# Side-chain swaps in a minibinder against ATP synthase subunit delta

The starting design was a 73-residue minibinder with two helices, and it had no clearly defined position on its target, ATP synthase subunit delta from Oscillospiraceae. All structures and binding effects described here were computed, and none were measured in a laboratory.

Target sequence: MAELAEKIYGDALFQSALEENKLEQVKAELDALTAVFQAEPAFLAMMDSPAMDAGDKQKILKETFAGSVEEILYNFLRILSDKRRMGLFLSIADQFGALYRQHLGLLEVEAVTAVAMSENQKQKLRDKLSELTGKQILLQNSVDASILGGVILKYNNQEINGSVREKLSALRHQIRGVIA

Starting design: NESEALLTELQYRLKALIFMYKWTEKLKKESGGDDKEVKAYKILLKALAKKIEEVKKQIKDAKKKIKEEKKNQ

A model of the two together, with the target as the first chain:
Amino acid sequence: MAELAEKIYGDALFQSALEENKLEQVKAELDALTAVFQAEPAFLAMMDSPAMDAGDKQKILKETFAGSVEEILYNFLRILSDKRRMGLFLSIADQFGALYRQHLGLLEVEAVTAVAMSENQKQKLRDKLSELTGKQILLQNSVDASILGGVILKYNNQEINGSVREKLSALRHQIRGVIA
Amino acid sequence: NESEALLTELQYRLKALIFMYKWTEKLKKESGGDDKEVKAYKILLKALAKKIEEVKKQIKDAKKKIKEEKKNQ
């Protein structure tokens, strides 16, 4: 129930950006705003505060973002502010990002290994993942020395179907031979 | 490019920090001189001022980097 609003807003923003042929620009701007709001979470809290009147909230949005971001995104921020749902911004951006990657046939995968992967190992993993998923793979490698051997694959389950999900889960047992 | 994206991000962050500073000043003035509230607002204003100066320096450095990158093209 709480997650439904985030999905509705994210889907609406995505569809609007797609219809306006502004998908790339809106995605880039959402990424920039995500970084800002993660660095300054008090800003989102202030924007949702009942102590700040609506005129002041609209003024700061206009002074900060009008003319700097696409009109679709600026109007979206105004709607979130009016509904006192700015606190959902980061989750909404996550939903938009998932739809964006689905639209482009991209799948972002984080590979957690005990030791950093070589470029050759990364390319072999990208090739195998692309073969299994039918998608272009954006691979990031993270090191966690505390894990057992092998590879932990992290990806958004909503971006793949269940049969592909099973193949990715099974790949875990095969990866040792490819990486080693 | 990544350097220009960082500059845009820093500029948005600076605007957000300046807004938070001005809003905090307004709340301090509206507190009517209550000792505990005034002291808390002063601490927050100091922290915000420090963040503002740090981000201003980062913006200056980012602009220099972009300028250098254009020269090397």
């Amino acid at each position: 129930m709480a997650e439904l609003a985030e999905k509705i807003y994210g889907d609406a923003l995505f569809q609007s950006a797609l219809e306006e042929n502004k998908l790339e620009q809106v995605k880039a701007e959402l990424d920039a705003l995500t970084a800002v709001f993660q660095a300054e979470p008090a800003f989102l809290a202030m924007m949702d505060s009942p102590a700040m009147d609506a005129g002041d909230k609209q003024k700061i949005l206009k002074e900060t973002f009008a003319g700097s971001v696409e009109e679709i995104l600026y109007n979206f921020l105004r709607i979130l502010s009016d509904k006192r749902r700015m606190g959902l911004f980061l989750s909404i951006a996550d939903q938009f990002g998932a739809l964006y990657r689905q639209h482009l046939g991209l799948l972002e995968v984080e590979a957690v290994t005990a030791v950093a992967m070589s470029e050759n190992q990364k390319q072999k993993l990208r090739d195998k993942l692309s073969e299994l998923t039918g998608k272009q793979i954006l691979l990031q490698n993270s090191v966690d020395a505390s894990i057992l051997g092998g590879v932990i694959l992290k990806y958004n389950n909503q971006e793949i179907n269940g049969s592909v999900r099973e193949k990715l889960s099974a790949l875990r047992h095969q990866i040792r031979g490819v990486i080693a | 490019n990544e350097s220009e994206a960082l500059l845009t991000e820093l500029q948005y962050r600076l605007k957000a920090l300046i807004f938070m500073y001005k809003w905090t000043e307004k709340l301090k003035k509206e507190s009517g001189g209550d000792d505990k509230e005034v002291k808390a607002y002063k601490i927050l204003l100091k922290a915000l001022a420090k963040k503002i100066e740090e981000v201003k320096k980062q913006i200056k450095d980012a602009k220099k980097k972009i300028k250098e990158e254009k020269k090397n093209q």

Each step applied one or more swaps to the incumbent, the best design up to that point, and was judged against it.

## Step 1: K51E

K51E, on the binder's second helix, was predicted to diminish binding. It turned a positive side chain negative, but neither version docked reliably, so no contact could explain the drop. The starting design stayed.

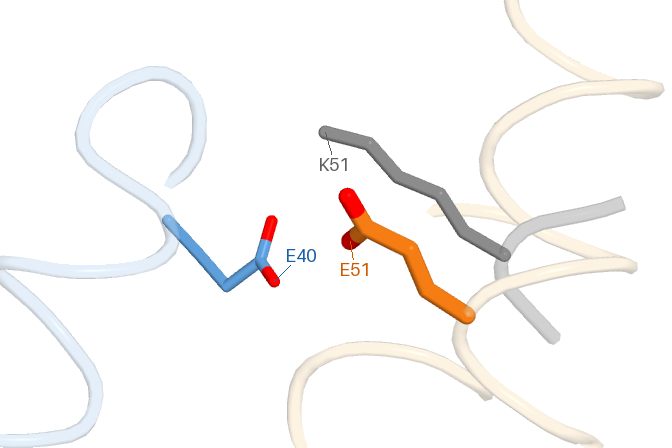
K51E near target Glu40, with the old side chain in gray, the new one in orange and the target in blue. These views use one predicted model apiece and draw its polar contacts as dashes; the text counts only contacts that most of the models share.

## Step 2: Y12S, F19M and W23L

The trio of Y12S, F19M and W23L ranked lower and was dropped. All three removed aromatic rings from the first helix, possibly costing useful nonpolar surface. With the pose still uncertain, that remained a guess.

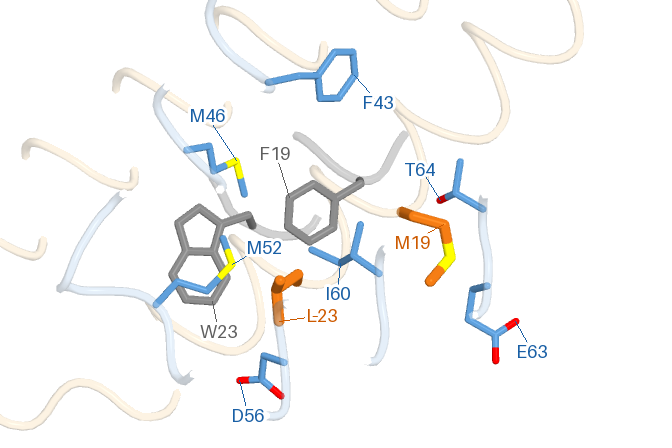
W23L and F19M, with target residues including Phe43, Met46, Met52 and Ile60.

## Step 3: A16I

With A16I, computed binding went up sharply. The design now settled into a defined pose, with Ile16 on its first helix resting against the target's Glu40 and Phe43. Alanine offers only a methyl group, and the longer, branched isoleucine probably reached far enough to anchor the helix on the phenylalanine ring. This became the incumbent.

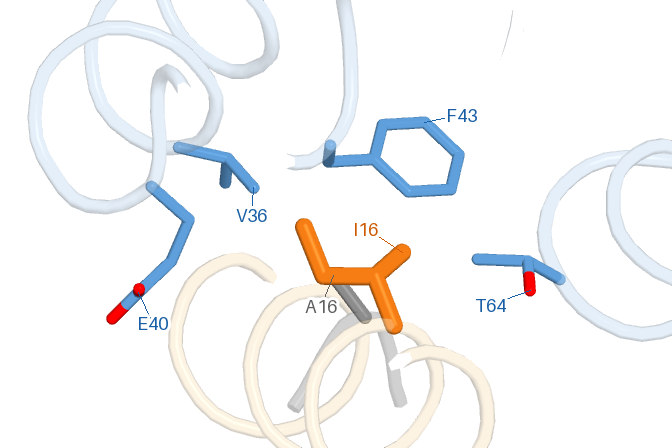
A16I beside target Val36, Glu40, Phe43 and Thr64.

## Step 4: E9T, F19H and K70R

Together, E9T, F19H and K70R were predicted to boost binding. On the first helix, Glu9 had touched target Ala32, whereas Thr9 met target Val36. Phe19 had lain against the target's Phe43, Met52 and Ile60, while His19 kept Ile60, reached Glu63 and hydrogen-bonded to Thr64. Position 70, on the second helix, made no lasting contact either way.

The binder's Ile16 also picked up Val36, though its Tyr12 and Lys15 lost hydrogen bonds. Histidine may have suited a spot where nonpolar and polar target residues meet, but no swap could be credited alone. All three were kept.

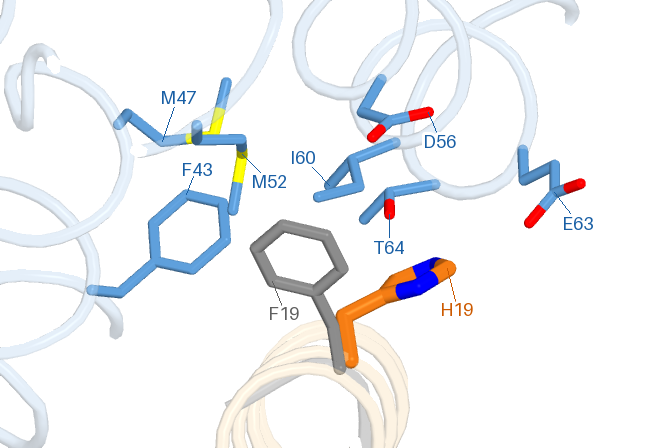
F19H among target residues including Phe43, Met52, Ile60, Glu63 and Thr64.

## Step 5: Y12Q

Y12Q left computed binding about level. The binder's Tyr12 had covered the target's Leu33, Val36, Phe65 and Ser68. Glutamine packed only on Phe65 but hydrogen-bonded to Ser68, while binder Lys15 regained a bond to the backbone of target Glu63. New polar contacts may have offset the lost packing, so the ring appeared dispensable. The incumbent stayed.

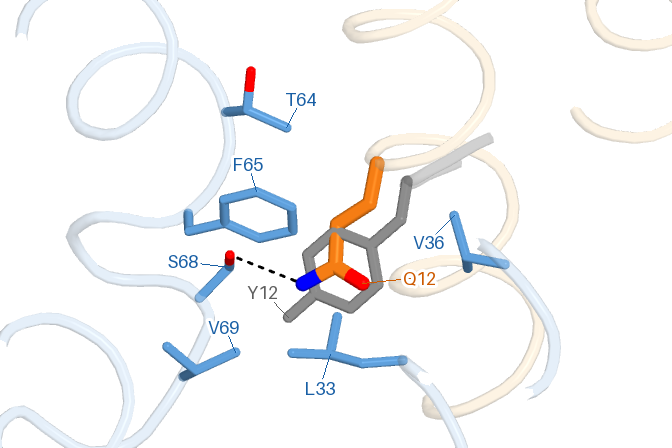
Y12Q with target residues including Leu33, Val36, Phe65 and Ser68.

## Step 6: Y12F, R13M and K15E

The variant carrying Y12F, R13M and K15E was expected to be a much weaker binder and was discarded. It no longer had a dependable pose. In the incumbent, Arg13 had packed on target Ala39 and Glu40 and formed a salt bridge with the latter, while Lys15 leaned on target Thr64.

Removing both positive charges and adding a negative one plausibly hurt near the target's Glu40 and Glu63. The loss of the Tyr12 hydroxyl could not be judged separately.

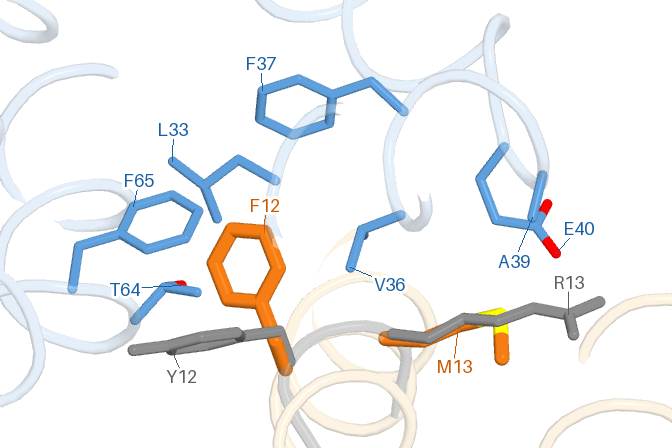
Y12F and R13M laid onto the earlier design's pose, near target Leu33, Val36, Glu40 and Phe65.

## Step 7: H19W

H19W ranked about the same as the incumbent, which kept its place. Like histidine, the binder's new tryptophan packed on target Ile60 and Glu63. It added Lys59 but gave up the hydrogen bond to Thr64, so the broader ring seemed to trade a polar contact for surface at no net gain.

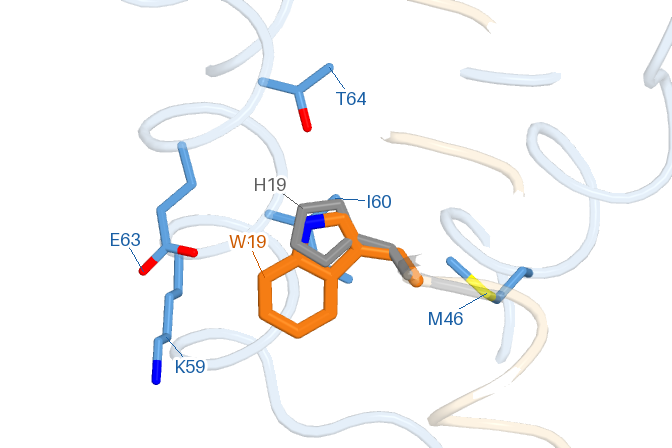
H19W beside target Lys59, Ile60, Glu63 and Thr64.

## Step 8: Y12H, H19F and K51G

Computed binding fell steeply with Y12H, H19F and K51G, and none was kept. The binder's His12 lost target Leu33 but hydrogen-bonded to Ser68 and the Thr64 backbone. Phe19 returned to the target's Phe43, Met52 and Ile60, abandoning the bond to Thr64.

Gly51 erased the salt bridge from binder Lys51 to target Glu40, and another, from binder Lys26 to target Asp56, also vanished. Those losses probably outweighed the new hydrogen bonds, and glycine may also have loosened the second helix.

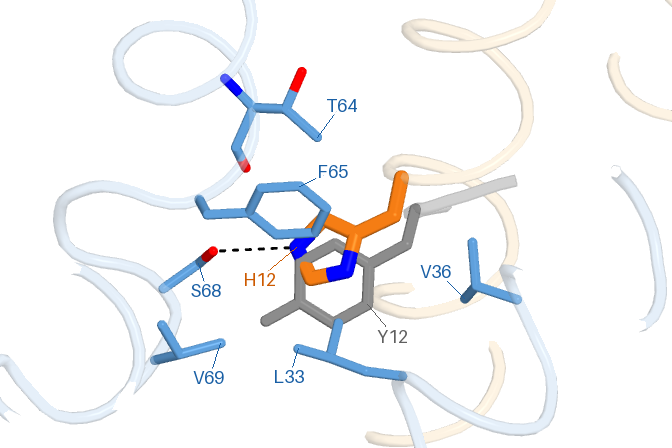
Y12H with target residues including Leu33, Val36, Thr64, Phe65 and Ser68.

## Step 9: H19F and K26L

Pairing H19F with K26L was predicted to diminish binding. The binder's Phe19 again chose the nonpolar patch of target Phe43, Met52 and Ile60 over Glu63 and Thr64. Further along the first helix, Leu26 could not replace lysine's salt bridge to target Asp56 and found no stable partner.

Either polar loss could have mattered, and a new hydrogen bond from binder Tyr12 to target Ser68 evidently did not compensate. The incumbent held.

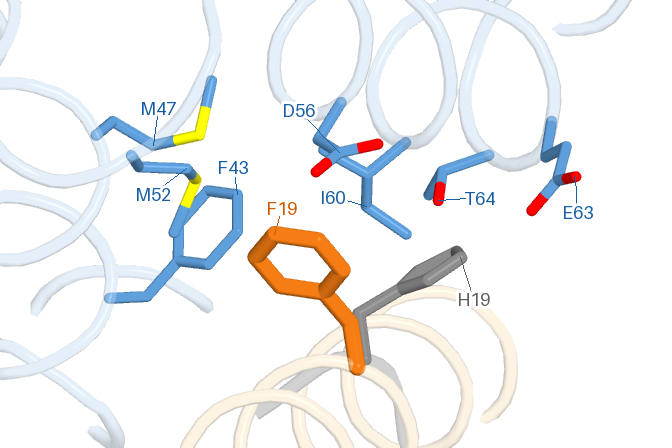
H19F near target Phe43, Met52, Ile60, Glu63 and Thr64.

## Step 10: H19G

On its own, H19G ranked far lower and was rejected. Glycine only grazed target Ile60, losing histidine's contacts with Glu63 and Thr64, and binder Tyr12 shifted from target Val36 toward Ala32 and Val69. Since tryptophan had been tolerated here, the likely cost was the missing bulk, perhaps along with glycine's poor fit in a helix.

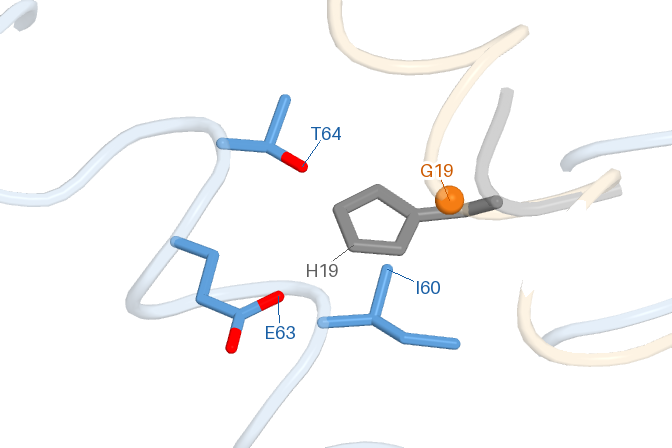
H19G opposite target Ile60, Glu63 and Thr64.

## Step 11: Y12E

Y12E was expected to make a far weaker binder, so Tyr12 stayed. The complex lost its defined pose. Glutamine, nearly the same size but neutral, had been tolerated, which pointed to charge as the problem. A carboxylate would probably be costly to bury among the target's Leu33, Val36 and Phe65.

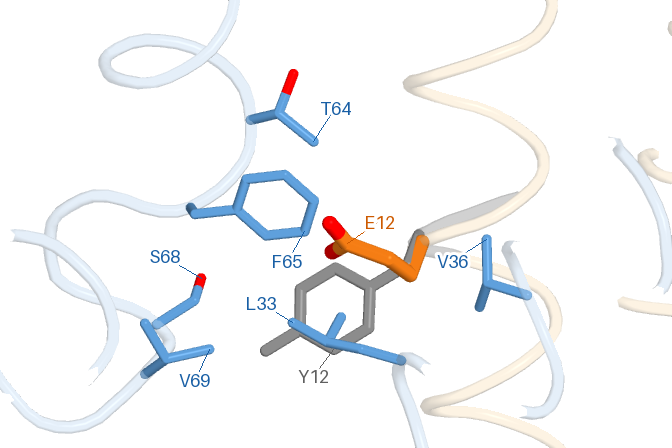
Y12E laid onto the earlier design's pose, near target Leu33, Val36, Phe65 and Ser68.

## Step 12: M20A and K51Q

M20A with K51Q sent computed binding down a long way. The binder's Met20 had stretched across target Ala42, Phe43 and Met46, whereas alanine just brushed Met46. Neutral Gln51 hardly reached target Glu40, lysine's salt-bridge partner. Nonpolar packing and charge pairing went together, so the blame could not be divided. Both swaps were dropped.

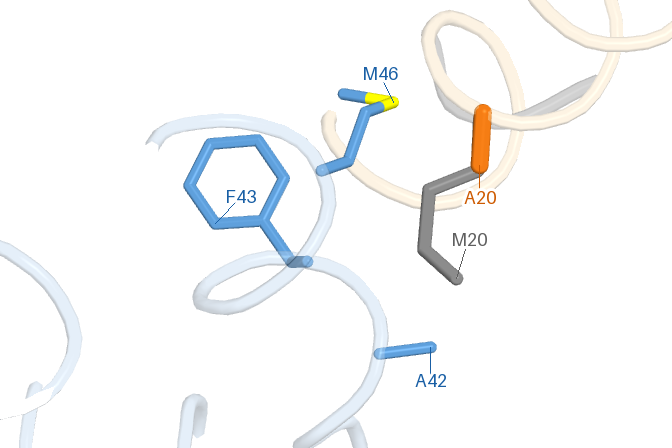
M20A facing target Ala42, Phe43 and Met46.

## Step 13: Y12I and R13H

Y12I and R13H produced a design that ranked higher. The binder's Ile12 kept tyrosine's contacts with target Leu33, Phe65 and Ser68 but released Val36. His13 took up Val36, left Ala39, and replaced arginine's salt bridge to Glu40 with a hydrogen bond.

Nearby, binder Thr8 met target Ser68, Thr9 moved to Ala32, and Lys15 bonded to the Glu63 backbone. However, binder His19 lost its bond to Thr64, and Met20 slipped off Met46. The two smaller side chains may have let the helix seat better, though neither was tested alone. The pair entered the incumbent.

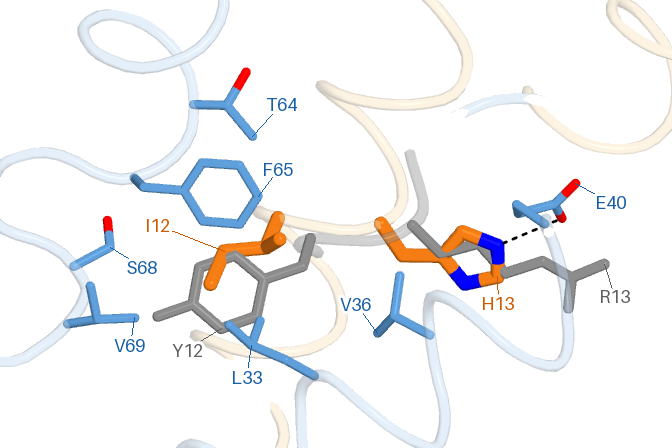
Y12I and R13H with target residues including Leu33, Val36, Glu40, Phe65 and Ser68.

## Step 14: H13F, K15E and K51E

The combination of H13F, K15E and K51E was expected to be a weaker binder and was set aside. The binder's Phe13 packed on target Val36 and Ala39 but could not hydrogen-bond to Glu40. Glu15 still touched target Thr64 but lost the bond to the Glu63 backbone.

Glu51 put a negative charge close to target Glu40, where a salt bridge had been. That repulsion and the missing hydrogen bonds likely outweighed the extra packing by binder Met20.

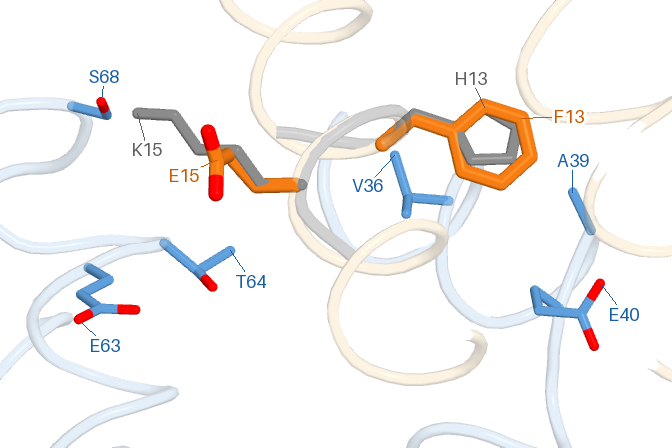
H13F and K15E near target Val36, Ala39, Glu40, Glu63 and Thr64.

## Step 15: K15R and I16E

K15R and I16E were predicted to diminish binding severely, and neither was adopted. No reliable pose remained. Arginine preserved the charge of binder Lys15, but glutamate replaced an isoleucine that by now sat on target Phe37 and Phe43. A charge against those rings was the likelier culprit, although the swaps were not separated.

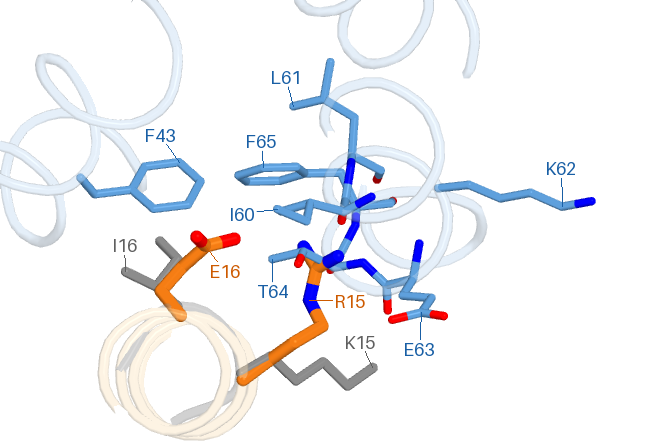
I16E and K15R laid onto the earlier design's pose, near target Phe43, Glu63, Thr64 and Phe65.

## Step 16: I12K, W23L and K51Q

With I12K, W23L and K51Q, the design ranked much lower and its placement became uncertain. Lys12 brought charge to the site facing target Leu33 and Phe65. Leu23 shrank the tryptophan that had covered target Met46, Ala51 and Met52, and Gln51 removed the binder's charge opposite target Glu40. Any of these could have contributed, and the incumbent stood.

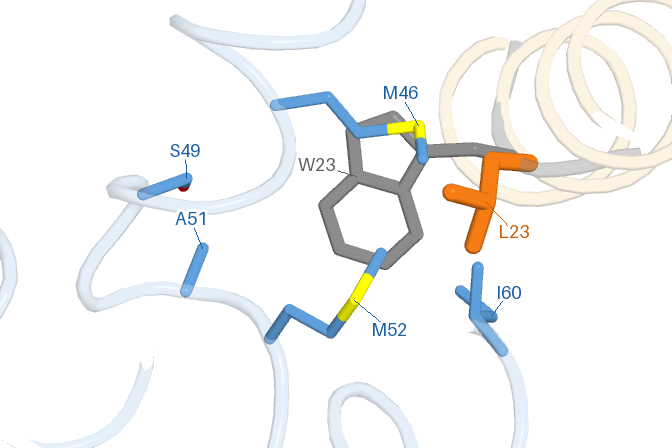
W23L laid onto the earlier design's pose, near target Met46, Ala51 and Met52.

## The resulting design

The best design came from step 13 and carried E9T, Y12I, R13H, A16I, F19H and K70R. It ranked far higher than the start and had a confidently predicted interface.

Final sequence: NESEALLTTLQIHLKILIHMYKWTEKLKKESGGDDKEVKAYKILLKALAKKIEEVKKQIKDAKKKIKEERKNQ

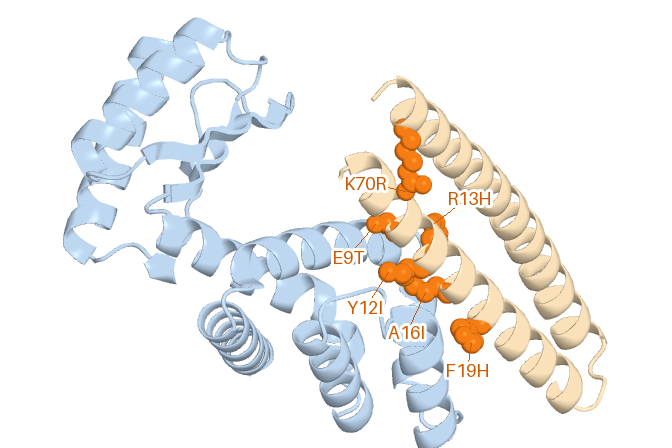
The whole final complex, with the target in pale blue, the binder in pale orange and the side chains changed from the start as orange spheres.

## What this target wants

The predictions favored a nonpolar stripe along the binder's first helix. The clearest case was isoleucine at position 16, against the target's Phe37 and Phe43. Position 12 took an uncharged side chain facing target Leu33 and Phe65, with isoleucine in the best design. Binder Met20 and Trp23 extended the stripe over the target's Ala42, Phe43, Met46, Ala51 and Met52, though neither was changed alone. Position 19 needed substance against target Ile60 and Glu63, from either histidine or tryptophan.

Around that stripe, the predictions favored polar or positive partners for the target's glutamates: binder His13 and Lys51 for Glu40, and Lys15 for the Glu63 backbone. They disfavored charge at position 12, glycine at 19 and glutamate at 51. On the weaker evidence of combined swaps, they also disfavored glutamate at 15 or 16 and smaller side chains at 20 or 23.